Designing an antibody Fv against a Photorhabdus RelE/StbE toxin

The target was a RelE/StbE family mRNA interferase toxin from a Photorhabdus type II toxin-antitoxin system.

Target sequence: MLIFVYQSRFKRDAKKYVNNKKAQEIIMKTLALLQTGQPLPPKYKEHRLNGNYIGYLECHGAPDLLLIYRRTDTELILYRVGSHADLFG

Starting Fv, with heavy (H:) and light (L:) chains each numbered sequentially: VH: QVQLVQSGAEVKKPGASVKVSCKASGYTFTNNFMNWMRQAPGQGLEWMGWININTGKPTYADKFQGRVTFTLDTSISTAYMELSRLRSDDTAVYYCARLEADDGEINIEYWGQGTLVTVSS VL: DVVMTQSPLSLPVTLGQPASISCRSSQSLDEFGEFIFLHWYLQKPGQSPQLLIYLIYLRASGVPDRFSGSGSGTDFTLKISRVEAEDVGVYYCMQGSQAPPTFGQGTKLEIK

All structures and outcomes described here came from model predictions, not from experiments.

The first mutant, L:F35V + L:G96H, was predicted to bind far more weakly than the start. In CDR-L1, L:F35 had nestled against the target's helical residues F10, A14, I27, M28 and L31, while L:G96 in CDR-L3 had grazed target Q35. The mutant could not be placed reliably. Valine may have been too small for that hydrophobic patch, or histidine awkward beside Q35.

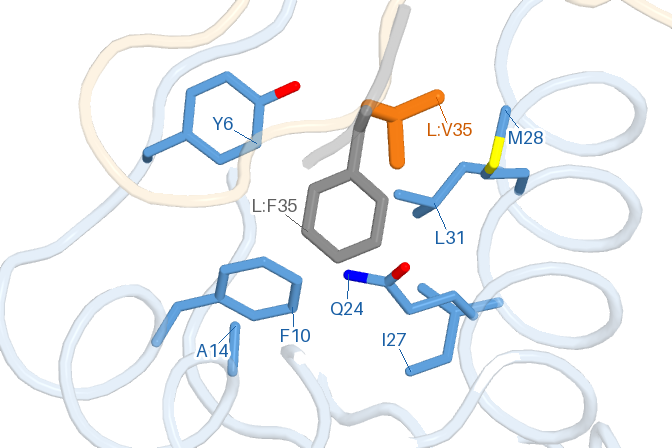
L:F35V near target F10, A14, I27 and L31, with the old side chain gray, the new one orange and target residues blue. Here and below, any dashes link polar atoms that lie close in one sampled model; only those that persist from model to model count as bonds in the text.

H:W50L + L:Y57H left predicted affinity about the same and was not kept. The CDR-H2 tryptophan's packing against target M1 disappeared, as did the CDR-L2 tyrosine's faint contact with target E25, while L:F35 picked up target Q24. Neither replaced ring seemed essential in this setting.

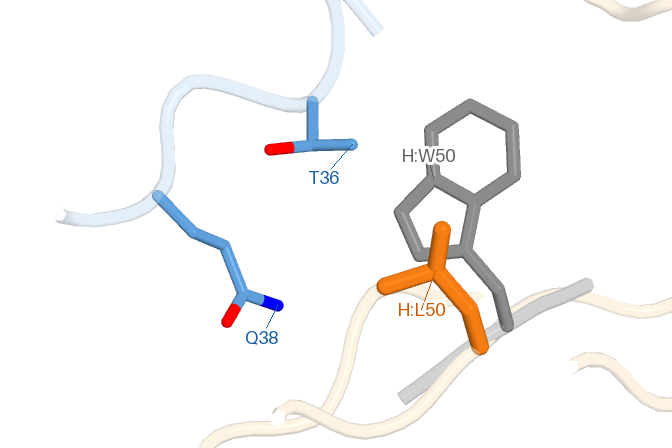
H:W50L near target T36 and Q38, with the old binder laid onto the new pose.

H:N32P was predicted to be harmless but no help, so the starting design stayed. This CDR-H1 position shifted from target Q38 to G37, and neighboring H:N31 gained a hydrogen bond to the backbone of target T36. The loss of the salt bridge between H:E105 and target K29 may have offset that gain.

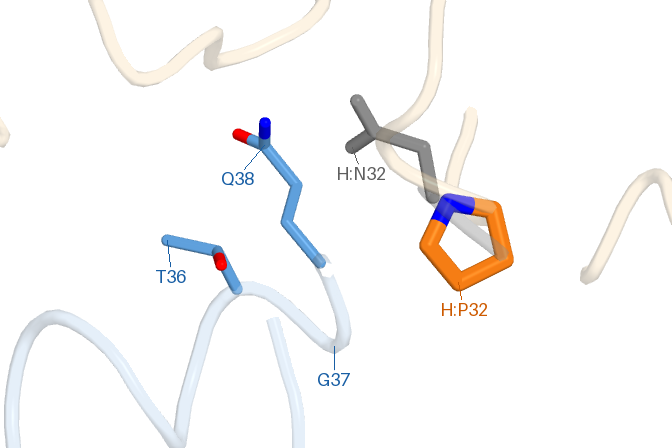
H:N32P beside target T36, G37 and Q38.

H:L99F + L:E34K came out far ahead in the prediction and became the best design so far. In CDR-H3, phenylalanine kept leucine's packing against target T36 and its backbone hydrogen bond to Q38. In CDR-L1, lysine brushed target Q24 and M28, where glutamate had made no lasting contact. Elsewhere, H:T59 reached target T74, H:A101 reached P41, H:F33 traded M1 and L2 for G37, and H:N52 lost its bond to the D73 backbone. A fuller fit from the ring or the charge reversal could have been responsible, but neither was tested alone.

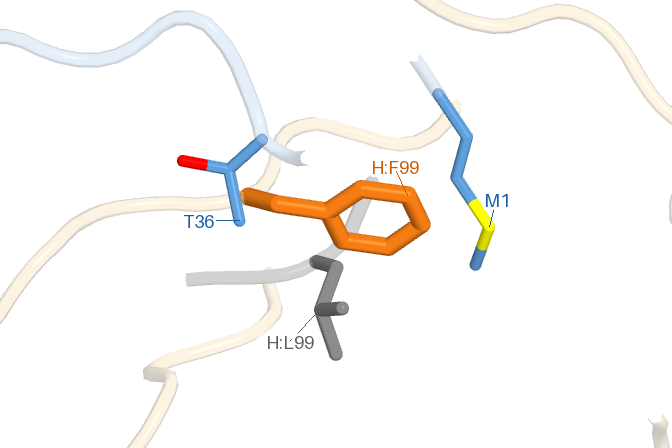
H:L99F beside target M1 and T36.

Adding H:N35S + L:P101T to that design decreased predicted affinity sharply. Both positions had met target M1, the CDR-H1 asparagine faintly and the CDR-L3 proline more closely. Serine lost touch and threonine only skimmed it, suggesting that these polar side chains covered the methionine poorly. A hydrogen bond from L:Y57 to target E25 also went.

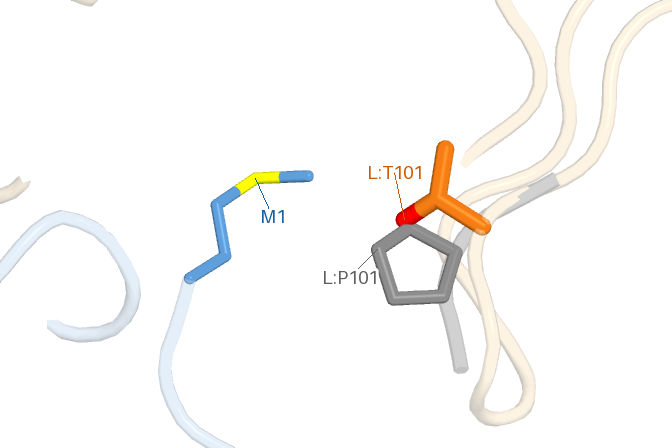
L:P101T beside target M1.

H:N107G + L:F37L was expected to be a much weaker binder. In CDR-L1, L:F37 had spanned target F4 on a strand and M28, L31 and A32 on a helix, whereas leucine reached only F4 and A32. Glycine removed light CDR-H3 contacts with target A32 and T36, and may also have loosened the loop.

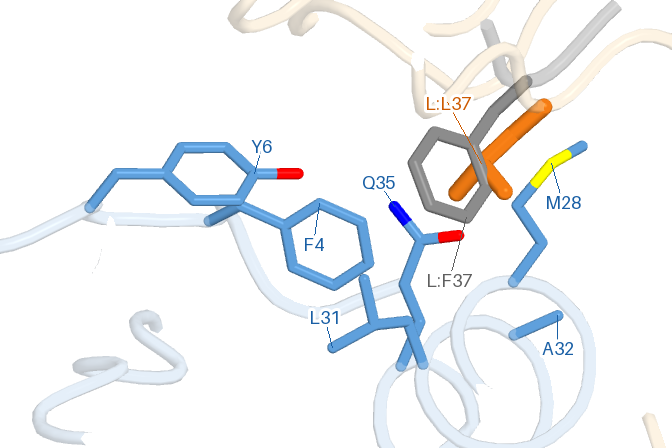
L:F37L among target F4, M28, L31 and A32.

H:N31E + L:F37W fell far behind in the prediction. H:N31 had hydrogen-bonded through its backbone to target Q38, and L:F37 had lain between the target's strand and helix. With no trustworthy model of the new complex, an oversized tryptophan and a poorly placed negative charge both remained possible causes.

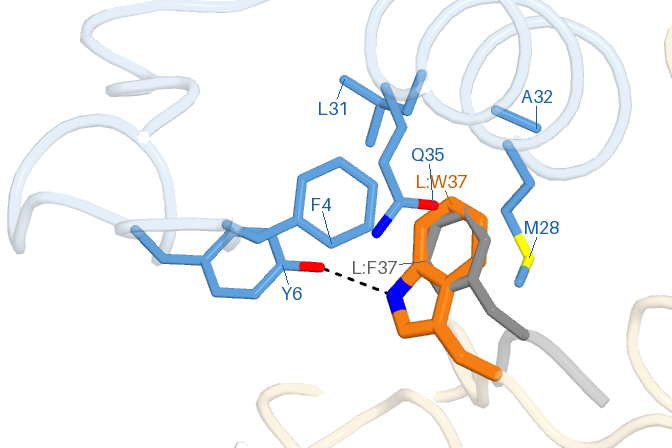
L:F37W near target F4, M28, L31 and A32.

L:F35H + L:F37I was predicted to be very harmful. Together, the phenylalanines had covered a largely hydrophobic target surface including F4, F10, I27, M28 and L31. The mutant's position on the target was uncertain, but a more polar histidine and a smaller, branched isoleucine plausibly matched that surface less well.

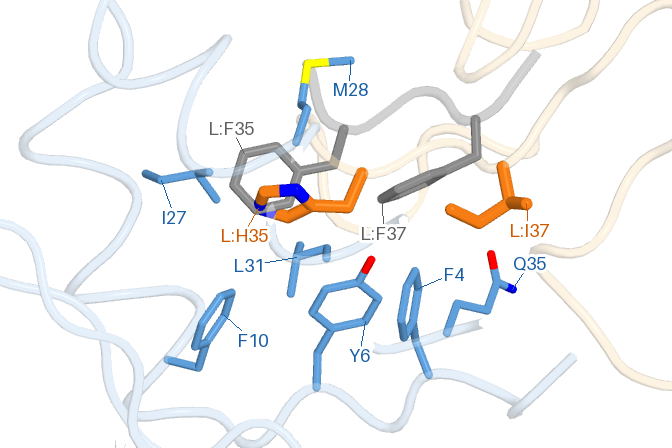
L:F35H + L:F37I near target F4, F10, I27, M28 and L31.

With H:N31Y + H:E105W, predicted affinity decreased greatly. Tyrosine leaned against target P39, giving up the backbone hydrogen bond to Q38, and tryptophan in CDR-H3 lay against target K29, which glutamate had only grazed. Nearby, another backbone bond to Q38 passed from H:F99 to H:A101, which lost target P41. The added bulk may have disturbed the fit around this target loop.

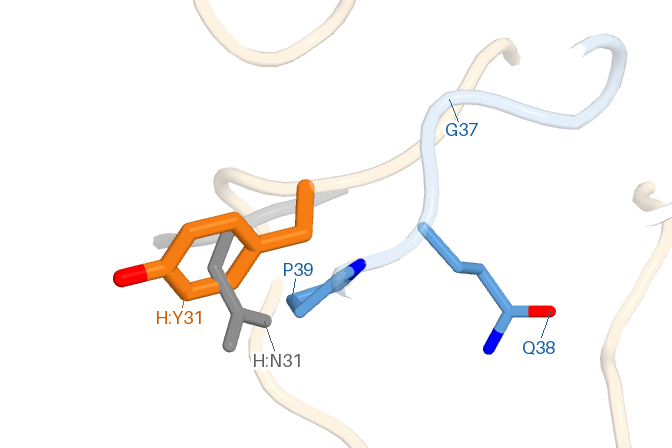
H:N31Y beside target G37, Q38 and P39.

The H:F33Y mutant was predicted to bind more tightly and became the best design so far. This CDR-H1 ring rested against target G37 both before and after, so the contacts did not explain the gain. The new hydroxyl may have suited the polar surroundings near target D73.

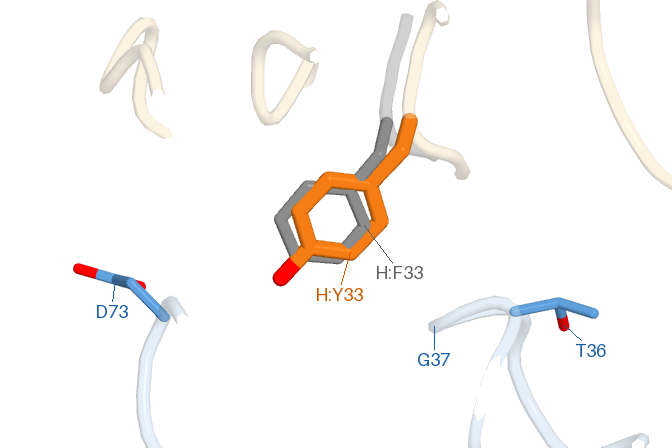
H:F33Y near target T36, G37 and D73.

On that background, L:I36L + L:F37L came out far behind in the prediction. L:I36 had made only glancing contact with target M28, while L:F37 had pressed against F4, M28, L31 and A32. No dependable pose emerged. Losing the ring seemed the likelier cause, though its neighbor could have helped shape CDR-L1.

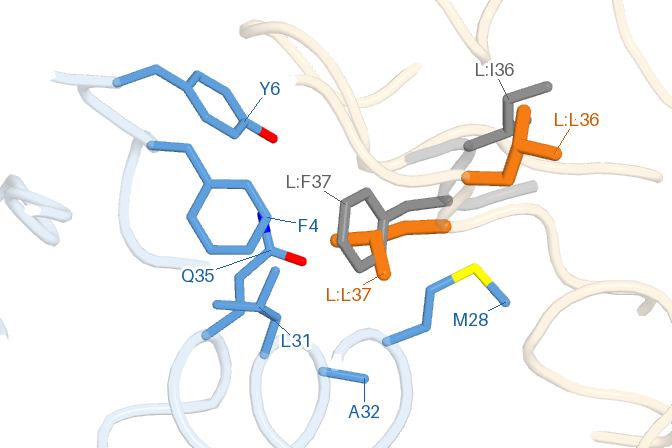
L:I36L + L:F37L near target F4, M28, L31 and A32.

The single substitution L:L55Q caused a large decrease in predicted affinity. This CDR-L2 leucine had sat against M28, K29 and A32 on the target helix, and the mutant had no convincing placement. Glutamine is similar in size, which pointed to its polar amide as a poor partner for methionine, alanine and the hydrocarbon stem of lysine.

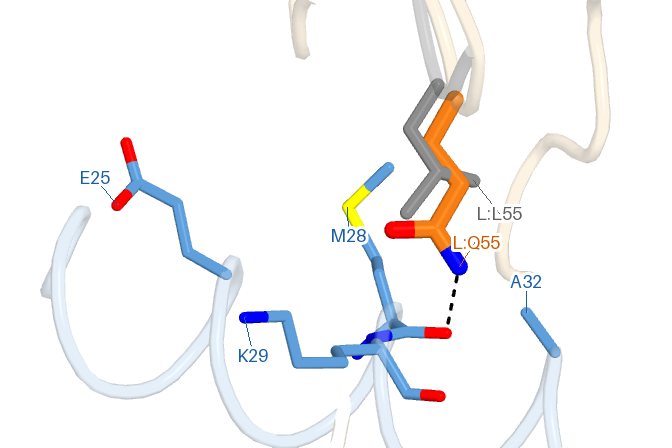
L:L55Q near target E25, M28, K29 and A32.

Predicted affinity increased with H:I106V + L:G96T, making it the best design so far. Threonine kept glycine's backbone hydrogen bond to target Q35, added one from its side chain and touched target M1. Valine, in CDR-H3, gave up isoleucine's contacts with target A32 and L33. Meanwhile, target D73 exchanged its salt bridge with H:K57 for hydrogen bonds with H:Y33, H:N52 and, through its own backbone, H:W50. The new polar contacts may have outweighed the lost packing, although neither substitution could be credited separately.

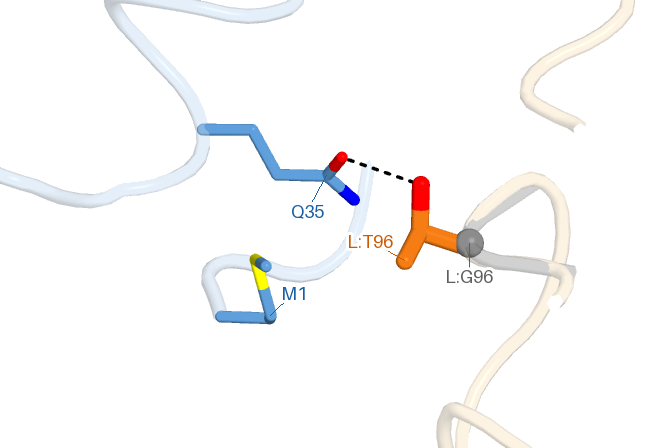
L:G96T beside target M1 and Q35.

Made on this new design, L:P101Y was predicted to be strongly harmful. Tyrosine still met target M1 and even hydrogen-bonded to the backbone of M1 and L2. However, H:Y33 and H:W50 lost their bonds to target D73, and H:W50 left T36. The large ring perhaps won its local contacts by displacing the heavy chain's.

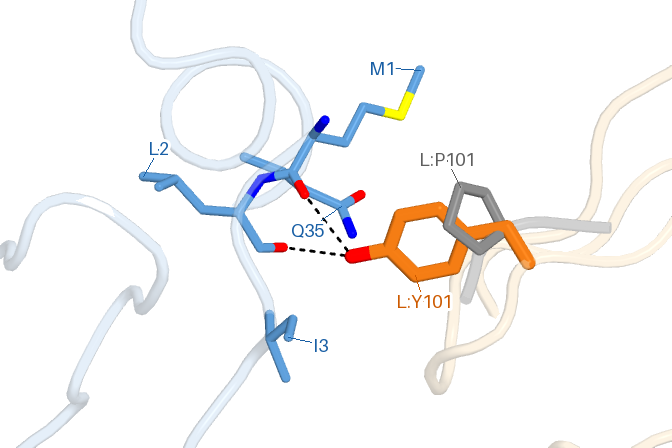
L:P101Y near target M1, L2, I3 and Q35.

H:N32H + L:F37L was predicted to bind much more weakly. Histidine sat closer against target Q38 than asparagine had, but leucine kept only target F4, losing L31 and A32. The hydrogen bonds to target D73 also gave way to the H:K57 salt bridge. Leucine again appeared too short to replace the ring.

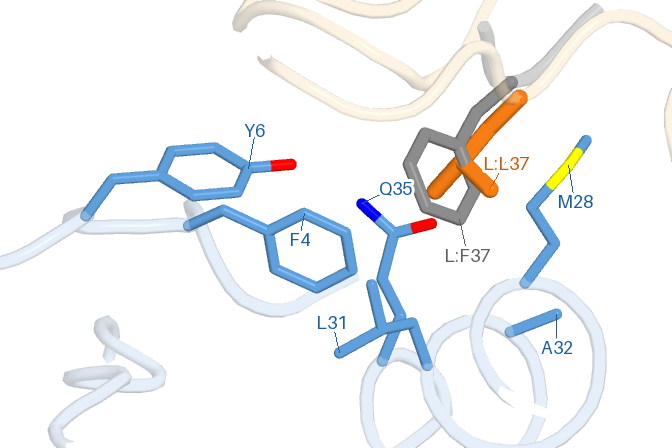
L:F37L near target F4, L31 and A32.

H:E105W + L:T96M was expected to be a weaker binder. Glutamate had touched target Y44 and formed a salt bridge with K43, whereas tryptophan lay against I26, K29 and Y44 without that charge pairing. Methionine retained target M1 and the backbone bond to Q35 but lacked threonine's hydroxyl bond. Hydrogen bonds to target D73 were lost too, so extra packing apparently did not repay the polar losses.

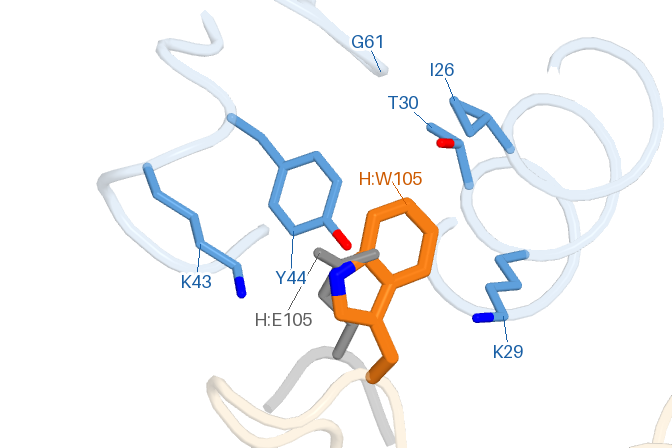
H:E105W among target I26, K29, K43 and Y44.

L:F37L + L:A99V ended far behind the best design so far in the prediction. Valine in CDR-L3 touched target I3 just as alanine had, while leucine once more let go of target L31 and A32. That lost packing, along with lost heavy-chain hydrogen bonds to target D73, probably contributed.

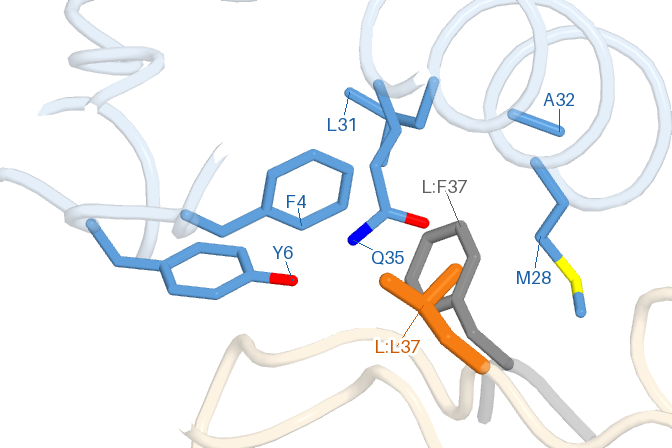
L:F37L with target F4, Y6, L31 and A32.

The best design overall carried H:F33Y + H:L99F + H:I106V + L:E34K + L:G96T. It had a confidently modelled interface and was expected to be a far stronger binder than the start.

Final sequence: VH: QVQLVQSGAEVKKPGASVKVSCKASGYTFTNNYMNWMRQAPGQGLEWMGWININTGKPTYADKFQGRVTFTLDTSISTAYMELSRLRSDDTAVYYCARFEADDGEVNIEYWGQGTLVTVSS VL: DVVMTQSPLSLPVTLGQPASISCRSSQSLDEFGKFIFLHWYLQKPGQSPQLLIYLIYLRASGVPDRFSGSGSGTDFTLKISRVEAEDVGVYYCMQTSQAPPTFGQGTKLEIK

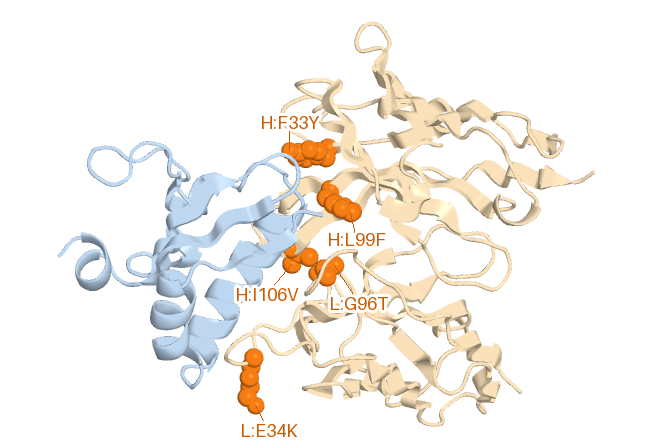
The final complex, with the target pale blue, the binder pale orange and side chains that differ from the start as orange spheres.

Above all, the predictions favored hydrophobic light-chain residues over the target's helices and adjoining strand: L:F35 on F10, A14, I27 and L31, L:F37 across F4, L31 and A32, and L:L55 on M28, K29 and A32. Every mutant that changed one of them was predicted to bind far more weakly, although only L:L55 was changed alone.

Around that core, the predictions favored compact CDR-L3 residues at target M1, namely L:P101 and L:T96, whose hydroxyl also bonded to target Q35. On the heavy chain, they favored tyrosine at position 33, which ultimately joined H:W50 and H:N52 around target D73. The preferred design also placed aromatic H:F99 on target T36, L:K34 beside Q24 and acidic H:E105 against K43, though the evidence for these and for L:T96 came from paired substitutions.

The predictions argued against shrinking, enlarging or adding polarity to the light-chain core, and against bulky replacements at L:P101 or, less certainly, H:N31 and H:E105. A new local contact was a poor bargain when it came at the expense of hydrogen bonds elsewhere in the interface.